# A nanobody on the helices and acidic loop of an AraC/XylS-type domain

The surface we are covering is made of helices and loops, with exposed tyrosines, a run of acidic residues and a few basic side chains. It belongs to an HTH araC/xylS-type domain-containing protein from Prolixibacteraceae. Every complex here is a computer model, and every binding outcome is predicted rather than measured.

The target: MNKLGIHDMTVELGKIEIMGELSEKKLQMFDAALRNAGLELIRDKKMQHIEKIKAAIYELVYLEDDLPKPNNSDYISKKVSLSYTYINTVFSEMLGTTIEKYIIEQRIERVKELLAYTELSLTDMAFKLHFSSVAHLSSQFKKLTGVNPSFYQKLRNRGKVKP

The starting nanobody: DVQLQASGGGSVQAGGSLRLSCVASQNSVGFAPMGWYRQVPGSQRERVALIARDFITYAGSVEGRFTISRDNAKNSIYLQMNNLKPEDSAVYYCRADYARSYWGQGTQVTVSS

Predicted complex (target, then binder):
């Protein structure tokens, strides 16, 4: 059954009908296999959508500084060609988080990179990554990492082994 | 303060391949988002490919034909362009987003039908 489509499954069911002698247990096993294959295909489709949504979010986080910031929902919907209602539903269902929370999480990962490898101020980082303020960036950073950005940088400086 | 040098352009027949290279002047750009852009005269630059840490994305028009890669030891990114089409003809630019955006000088790609 590894290559069967709907047409092939209809042919197999037709063969069972013609035989007329197959046990009830074999018919139940066949039916269960069909249902499991359908559930797996639905999950694969949802995961394909999730990967496209993640890619759109990464593009949002890594947009060029000198370009206008797009509306998140419009950008993601247009990029993946799906309604934002569906996107929110499948993202929450499959990942247990919201798109907006995920975007903030990716922006905070970018802040960690900039703290480690650049001399940018928190003000510059907030502007670059479209936080409403340094206070907003700091609050979200602490919410996700447990410490404010300045303390995080001190911890990294104490343990730094690379220039 | 970061200088980017793009190279590898040239003329090729449709269906052919080219490999672009972009070398950065500073070793600290290994974390930086980097990418390839192209521009036809009279049009805006189009992002062709982006690489950022463990994330890669492509423009739909080149997906499956182009591959971006990064070699941190050589401070370089590459664009392998396969199955080239006349509409791929453009000046190609590399970009690095270290602390600010830095752009290389372009390299011309010409694909004849």
């Amino acid at each position: 059954m590894n290559k069967l489509g709907i047409h092939d499954m209809t042919v197999e069911l037709g063969k069972i009908e013609i035989m007329g002698e197959l046990s009830e247990k074999k018919l139940q096993m066949f039916d269960a296999a069909l249902r499991n294959a359908g559930l797996e295909l639905i999950r694969d489709k949802k995961m394909q959508h999730i990967e496209k949504i993640k890619a759109a979010i990464y593009e949002l986080v890594y947009l060029e500084d000198d370009l206008p910031k797009p509306n998140n929902s419009d950008y993601i919907s247009k990029k993946v060609s799906l309604s934002y209602t569906y996107i929110n539903t499948v993202f929450s269902e499959m990942l247990g988080t919201t798109i907006e929370k995920y975007i903030i999480e990716q922006r905070i990962e970018r802040v960690k990179e900039l703290l480690a490898y650049t001399e940018l101020s928190l003000t510059d980082m907030a502007f670059k990554l479209h936080f409403s303020s340094v206070a907003h960036l700091s609050s979200q950073f602490k919410k996700l990492t447990g410490v404010n950005p300045s303390f995080y940088q001190k911890l990294r400086n104490r343990g730094k082994v690379k220039p | 303060d970061v200088q980017l040098q793009a190279s590898g352009g040239g003329s090729v027949q449709a269906g052919g391949s080219l490999r672009l290279s972009c070398v950065a002047s500073q070793n600290s750009v290994g974390f930086a988002p980097m990418g390839w852009y192209r521009q036809v005269p009279g049009s805006q630059r189009e992002r062709v490919a982006l690489i950022a840490r463990d994330f890669i994305t492509y423009a739909g028009s080149v997906e499956g034909r182009f591959t971006i890669s990064r070699d941190n030891a050589k401070n370089s990114i590459y664009l392998q362009m396969n199955n080239l089409k006349p509409e791929d003809s453009a000046v190609y630019y590399c970009r690095a987003d270290y602390a600010r955006s830095y752009w290389g000088q372009g390299t011309q790609v010409t694909v004849s039908s």

Numbering is sequential along each chain, not an antibody scheme. Mutations are always in the binder, and each variant is built from and compared with the reference, the best design so far.

## CDR2 and the helix bearing Y58 and Y62

We begin with R53→P and F55→Y, and predicted binding is greatly reduced. The binder's R53 forms salt bridges with the target's E109 and E113, while F55 rests against target Y58. Proline cannot make those bridges, but the variant has no reliable placement, and we cannot separate the two mutations.

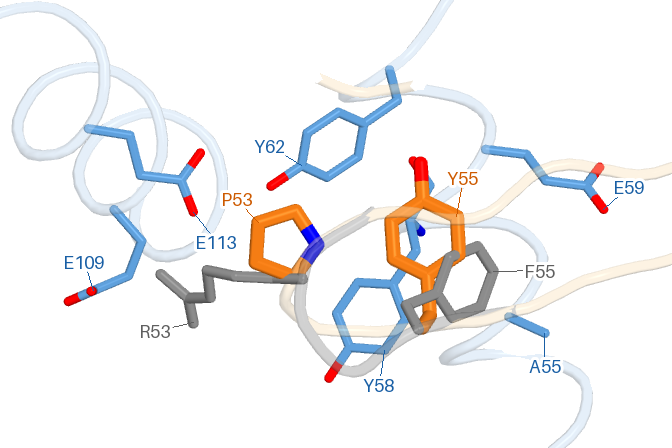
R53→P and F55→Y, laid onto the reference pose near target Y58, E109 and E113, with old side chains gray, new ones orange and target residues blue. Each close-up shows one of several predicted models, with close polar atoms joined by dashes; the text counts only contacts that most of the models share.

Pairing F55→L with Y98→A reduces predicted binding. Leucine still meets target Y58 and adds A55, while position 98 only grazes the target with either side chain. Losing the aromatic ring at 55 may matter, though the contacts show no clear cause.

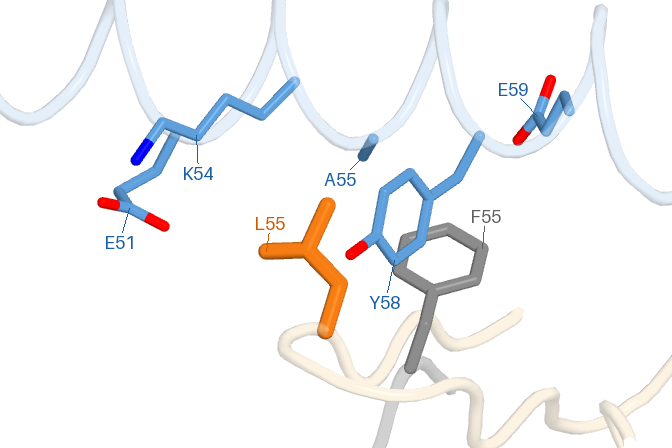
F55→L beside target A55, Y58 and E59.

With L50→P and A52→D, predicted binding is sharply reduced. In the reference, L50 brushes target Y62 and A52 sits against it. The variant finds no dependable pose; proline may distort the strand, or aspartate may be a poor neighbor for the ring.

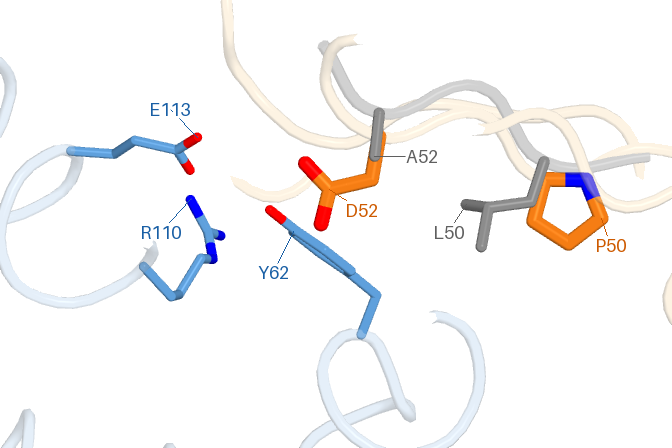
L50→P and A52→D, laid onto the reference pose near target Y62.

Next come L50→A and R100→G, and predicted binding is improved. A50 settles against target L63, and position 100, previously without a steady partner, just reaches K128. The binder shifts: its Y37 and R95 leave target E64, R95 pairs with D65, and R53 gains packing and a hydrogen bond with Y62. Smaller side chains may permit this reseating. Both mutations enter the reference.

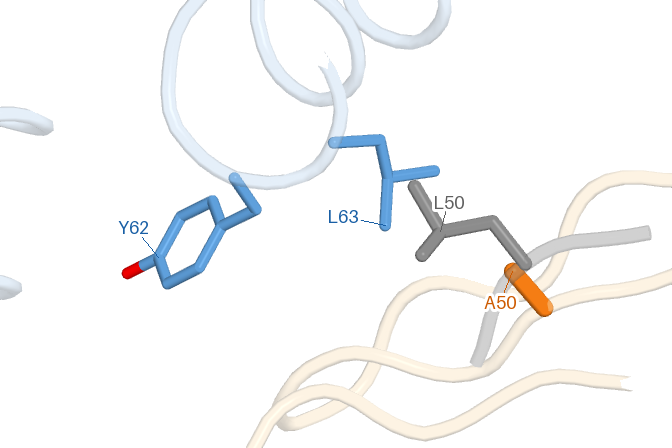
L50→A beside target Y62 and L63.

## Y117 and the surrounding contacts

F31→N, T57→V and D97→E together reduce predicted binding. Asparagine largely gives up the contact F31 has with target E113 and Y117. Valine touches target E59 but lacks threonine's hydrogen bond. Glutamate keeps the salt bridge to target K128 and loses the one to R110. Any of these losses could contribute.

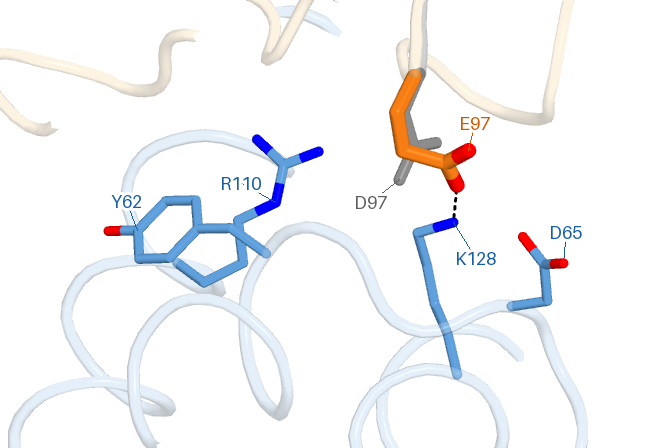
D97→E among target D65, R110 and K128.

Predicted binding is also reduced with F31→Y and T57→N. Tyrosine preserves the contacts with target E113 and Y117, and asparagine keeps the hydrogen bond to E59 while reaching Y58 and L63. The contacts do not explain the decline.

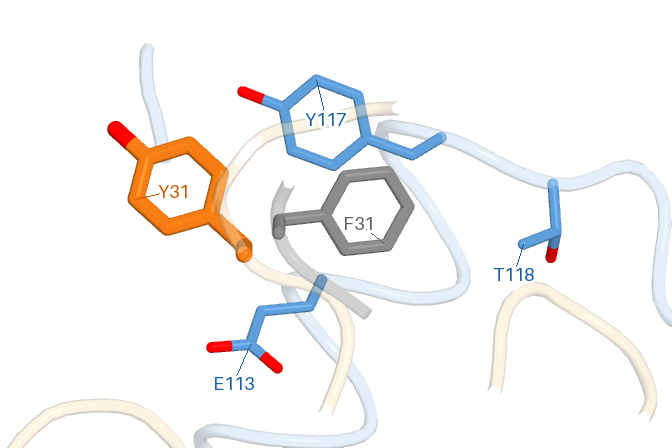
F31→Y beside target E113, Y117 and T118.

Y98→V leaves predicted binding essentially unchanged. In this reference, the tyrosine lies against target Y117 and T118 and hydrogen-bonds to the Y117 backbone. Valine has no lasting contact, although binder R95 gains packing against target D65. The ring at 98 appears dispensable.

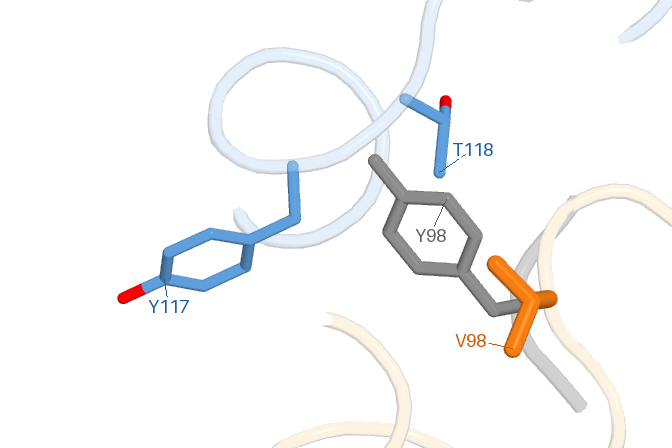
Y98→V near target Y117 and T118.

F55→R, on its own, greatly reduces predicted binding. Phenylalanine covers target A55 and Y58, whereas the arginine variant cannot be placed with confidence. A flexible, charged side chain seems a poor substitute on this nonpolar patch.

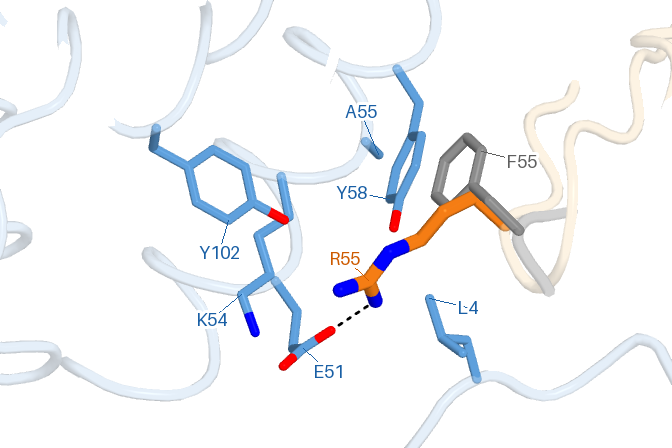
F55→R near target K54, A55 and Y58.

With Y98→L, predicted binding stays about the same. Leucine trades the tyrosine's hold on target Y117 and T118 for glancing contacts, and binder S101 gains a hydrogen bond to target D65. Again, position 98 looks tolerant, and the reference stands.

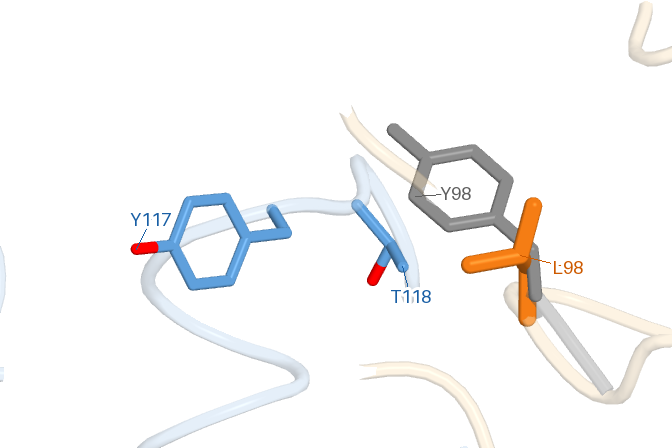
Y98→L near target Y117 and T118.

For S28→M with P33→Y, predicted binding is much reduced. S28 has no regular partner, but P33 nestles against target Y62 and R110. A tyrosine could crowd that spot, though without a trustworthy pose this remains a guess.

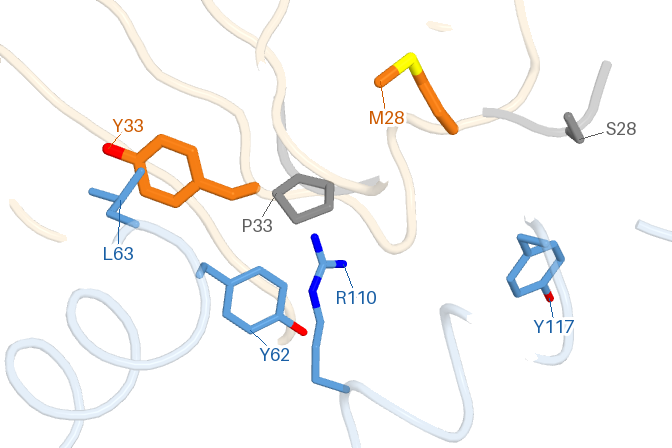
S28→M and P33→Y, with target Y62, R110 and Y117.

F31→G reduces predicted binding. The ring's packing against target E113 and Y117 gives way to faint contact with R110 and E113. This single mutation suggests that the phenylalanine contributes, probably by covering the target's tyrosine.

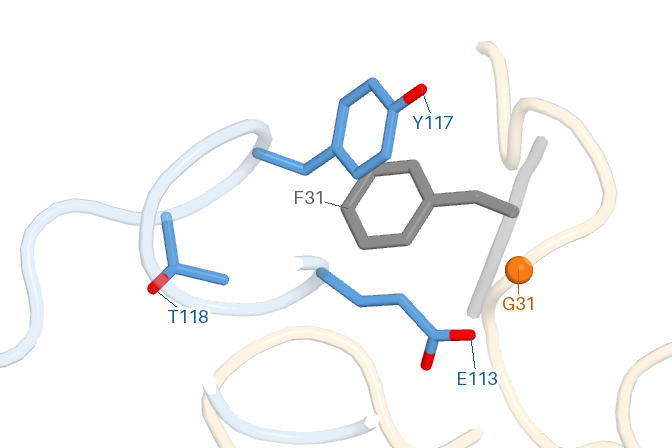
F31→G beside target E113, Y117 and T118.

## CDR3, the acidic loop and neighboring helices

Now R95→H: predicted binding is improved. Arginine's salt bridge to target D65 becomes a packing contact from histidine. In the framework, Y37 and R45 reach target L67, and R47 hydrogen-bonds to target Y75, while several binder contacts with Y62 lapse. The shorter side chain may let the framework approach the loop. H95 joins the reference.

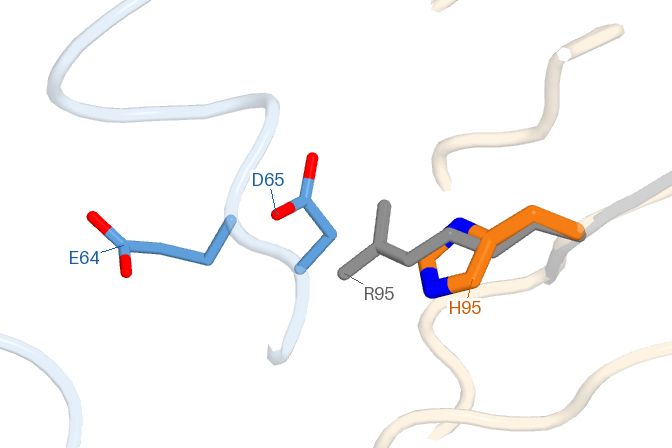
R95→H near target E64 and D65, with the old binder laid onto the new pose.

Combining F55→S with D97→P greatly reduces predicted binding. Serine removes the ring lying across target A55, Y58 and E59, and proline removes the charge that pairs with R110 and K128. No convincing pose emerges, and either mutation could be responsible.

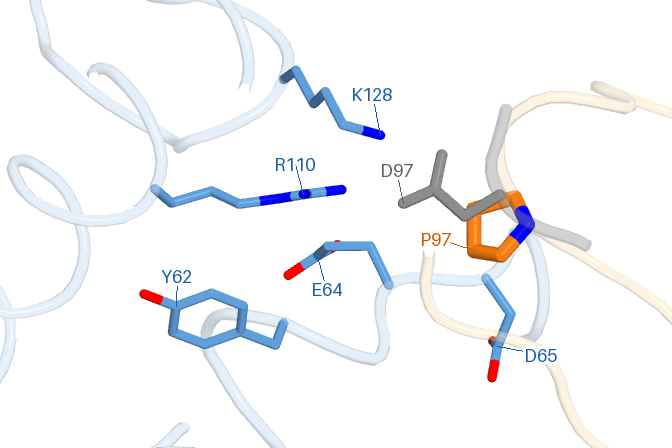
D97→P, laid onto the reference pose near target R110 and K128.

F31→N, P33→V and G100→L bring a large reduction in predicted binding. Position 31 loses target Y117, position 33 moves from R110 to L63, and position 100 loses its light touch on K128. CDR1 appears to be displaced, though we cannot apportion the effect.

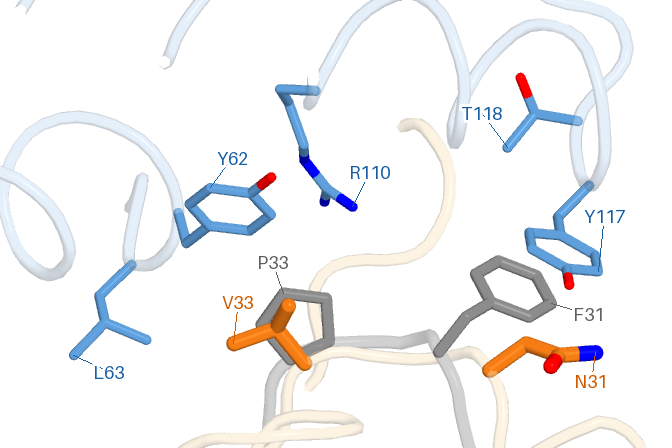
F31→N and P33→V, with target L63, R110 and Y117.

With F55→P and G100→D, predicted binding is steeply reduced. The ring against target A55, Y58 and E59 is gone, and an acid replaces the glycine near K128. The model offers no secure placement; the result fits a need for a ring at 55 without isolating it.

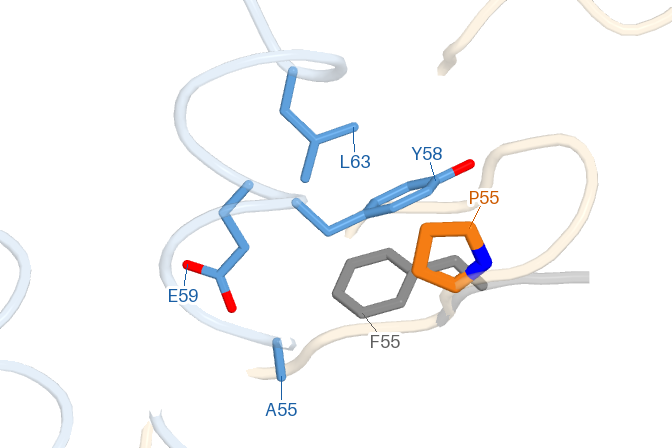
F55→P, laid onto the reference pose near target A55, Y58 and E59.

Take F55→Y, D97→N and Y98→A together, and predicted binding is improved. Y55 keeps phenylalanine's packing and adds a hydrogen bond to target E59. N97 gives up the salt bridges, instead hydrogen-bonding to the backbone of target Y62 and E64, to K128 and, through its own backbone, to R110. A neutral amide may suit a site so close to the acidic loop. Position 98, previously unengaged, now bonds through its backbone to target K128.

All three are carried forward and share the credit. Y55 and A98 each appeared earlier in a weaker variant, with a different companion mutation and reference, so those results could not rule them out.

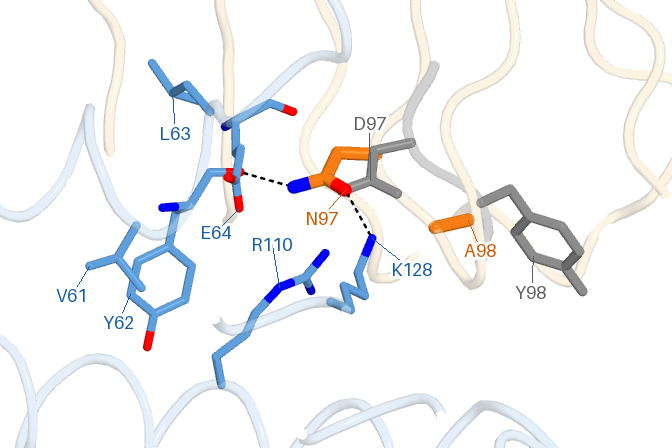
D97→N and Y98→A among target Y62, E64, R110 and K128.

S101→L makes no appreciable difference to predicted binding. Serine's hydrogen bond to target D66 is replaced by leucine lying against D65 and D66. Binder N97 gains a hydrogen bond to target R110, while R53 loses its packing against Y62. These exchanges may cancel, and S101 stays.

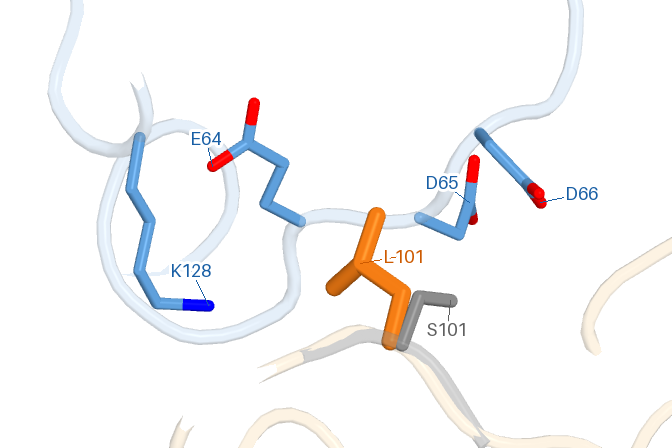
S101→L beside target D65 and D66.

## The interface as a whole

The best design carries L50→A, F55→Y, R95→H, D97→N, Y98→A and R100→G. Its predicted binding is greatly improved over the start, and its interface is modeled with confidence.

Its sequence: DVQLQASGGGSVQAGGSLRLSCVASQNSVGFAPMGWYRQVPGSQRERVAAIARDYITYAGSVEGRFTISRDNAKNSIYLQMNNLKPEDSAVYYCHANAAGSYWGQGTQVTVSS

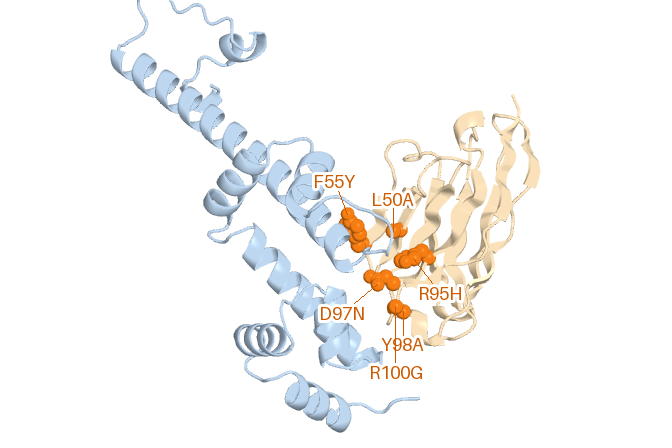
The final complex, target pale blue and binder pale orange, with side chains that differ from the start as orange spheres.

What does this target want? The predictions favor aromatic cover for its exposed tyrosines: phenylalanine at binder position 31 against target Y117, and tyrosine or phenylalanine at 55 against Y58. They favor compact residues near target Y62 and L63, namely the binder's P33, A50 and A52. Binder R47 and T57 supply polar partners for target E59, and R53 pairs with E113.

At the acidic loop, the predictions favor histidine over arginine at 95, with the framework's Y37, R45 and W103 gathered around target L67. The preferred CDR3 also has a hydrogen-bonding asparagine at 97 and small residues at 98 and 100, although these gains came in combinations. Positions 98 and 101 tolerate some variety.

The predictions argue against stripping the ring from 31 or putting arginine at 55. More tentatively, since other mutations came with them, they argue against replacing P33 and against introducing proline at 50, 53, 55 or 97.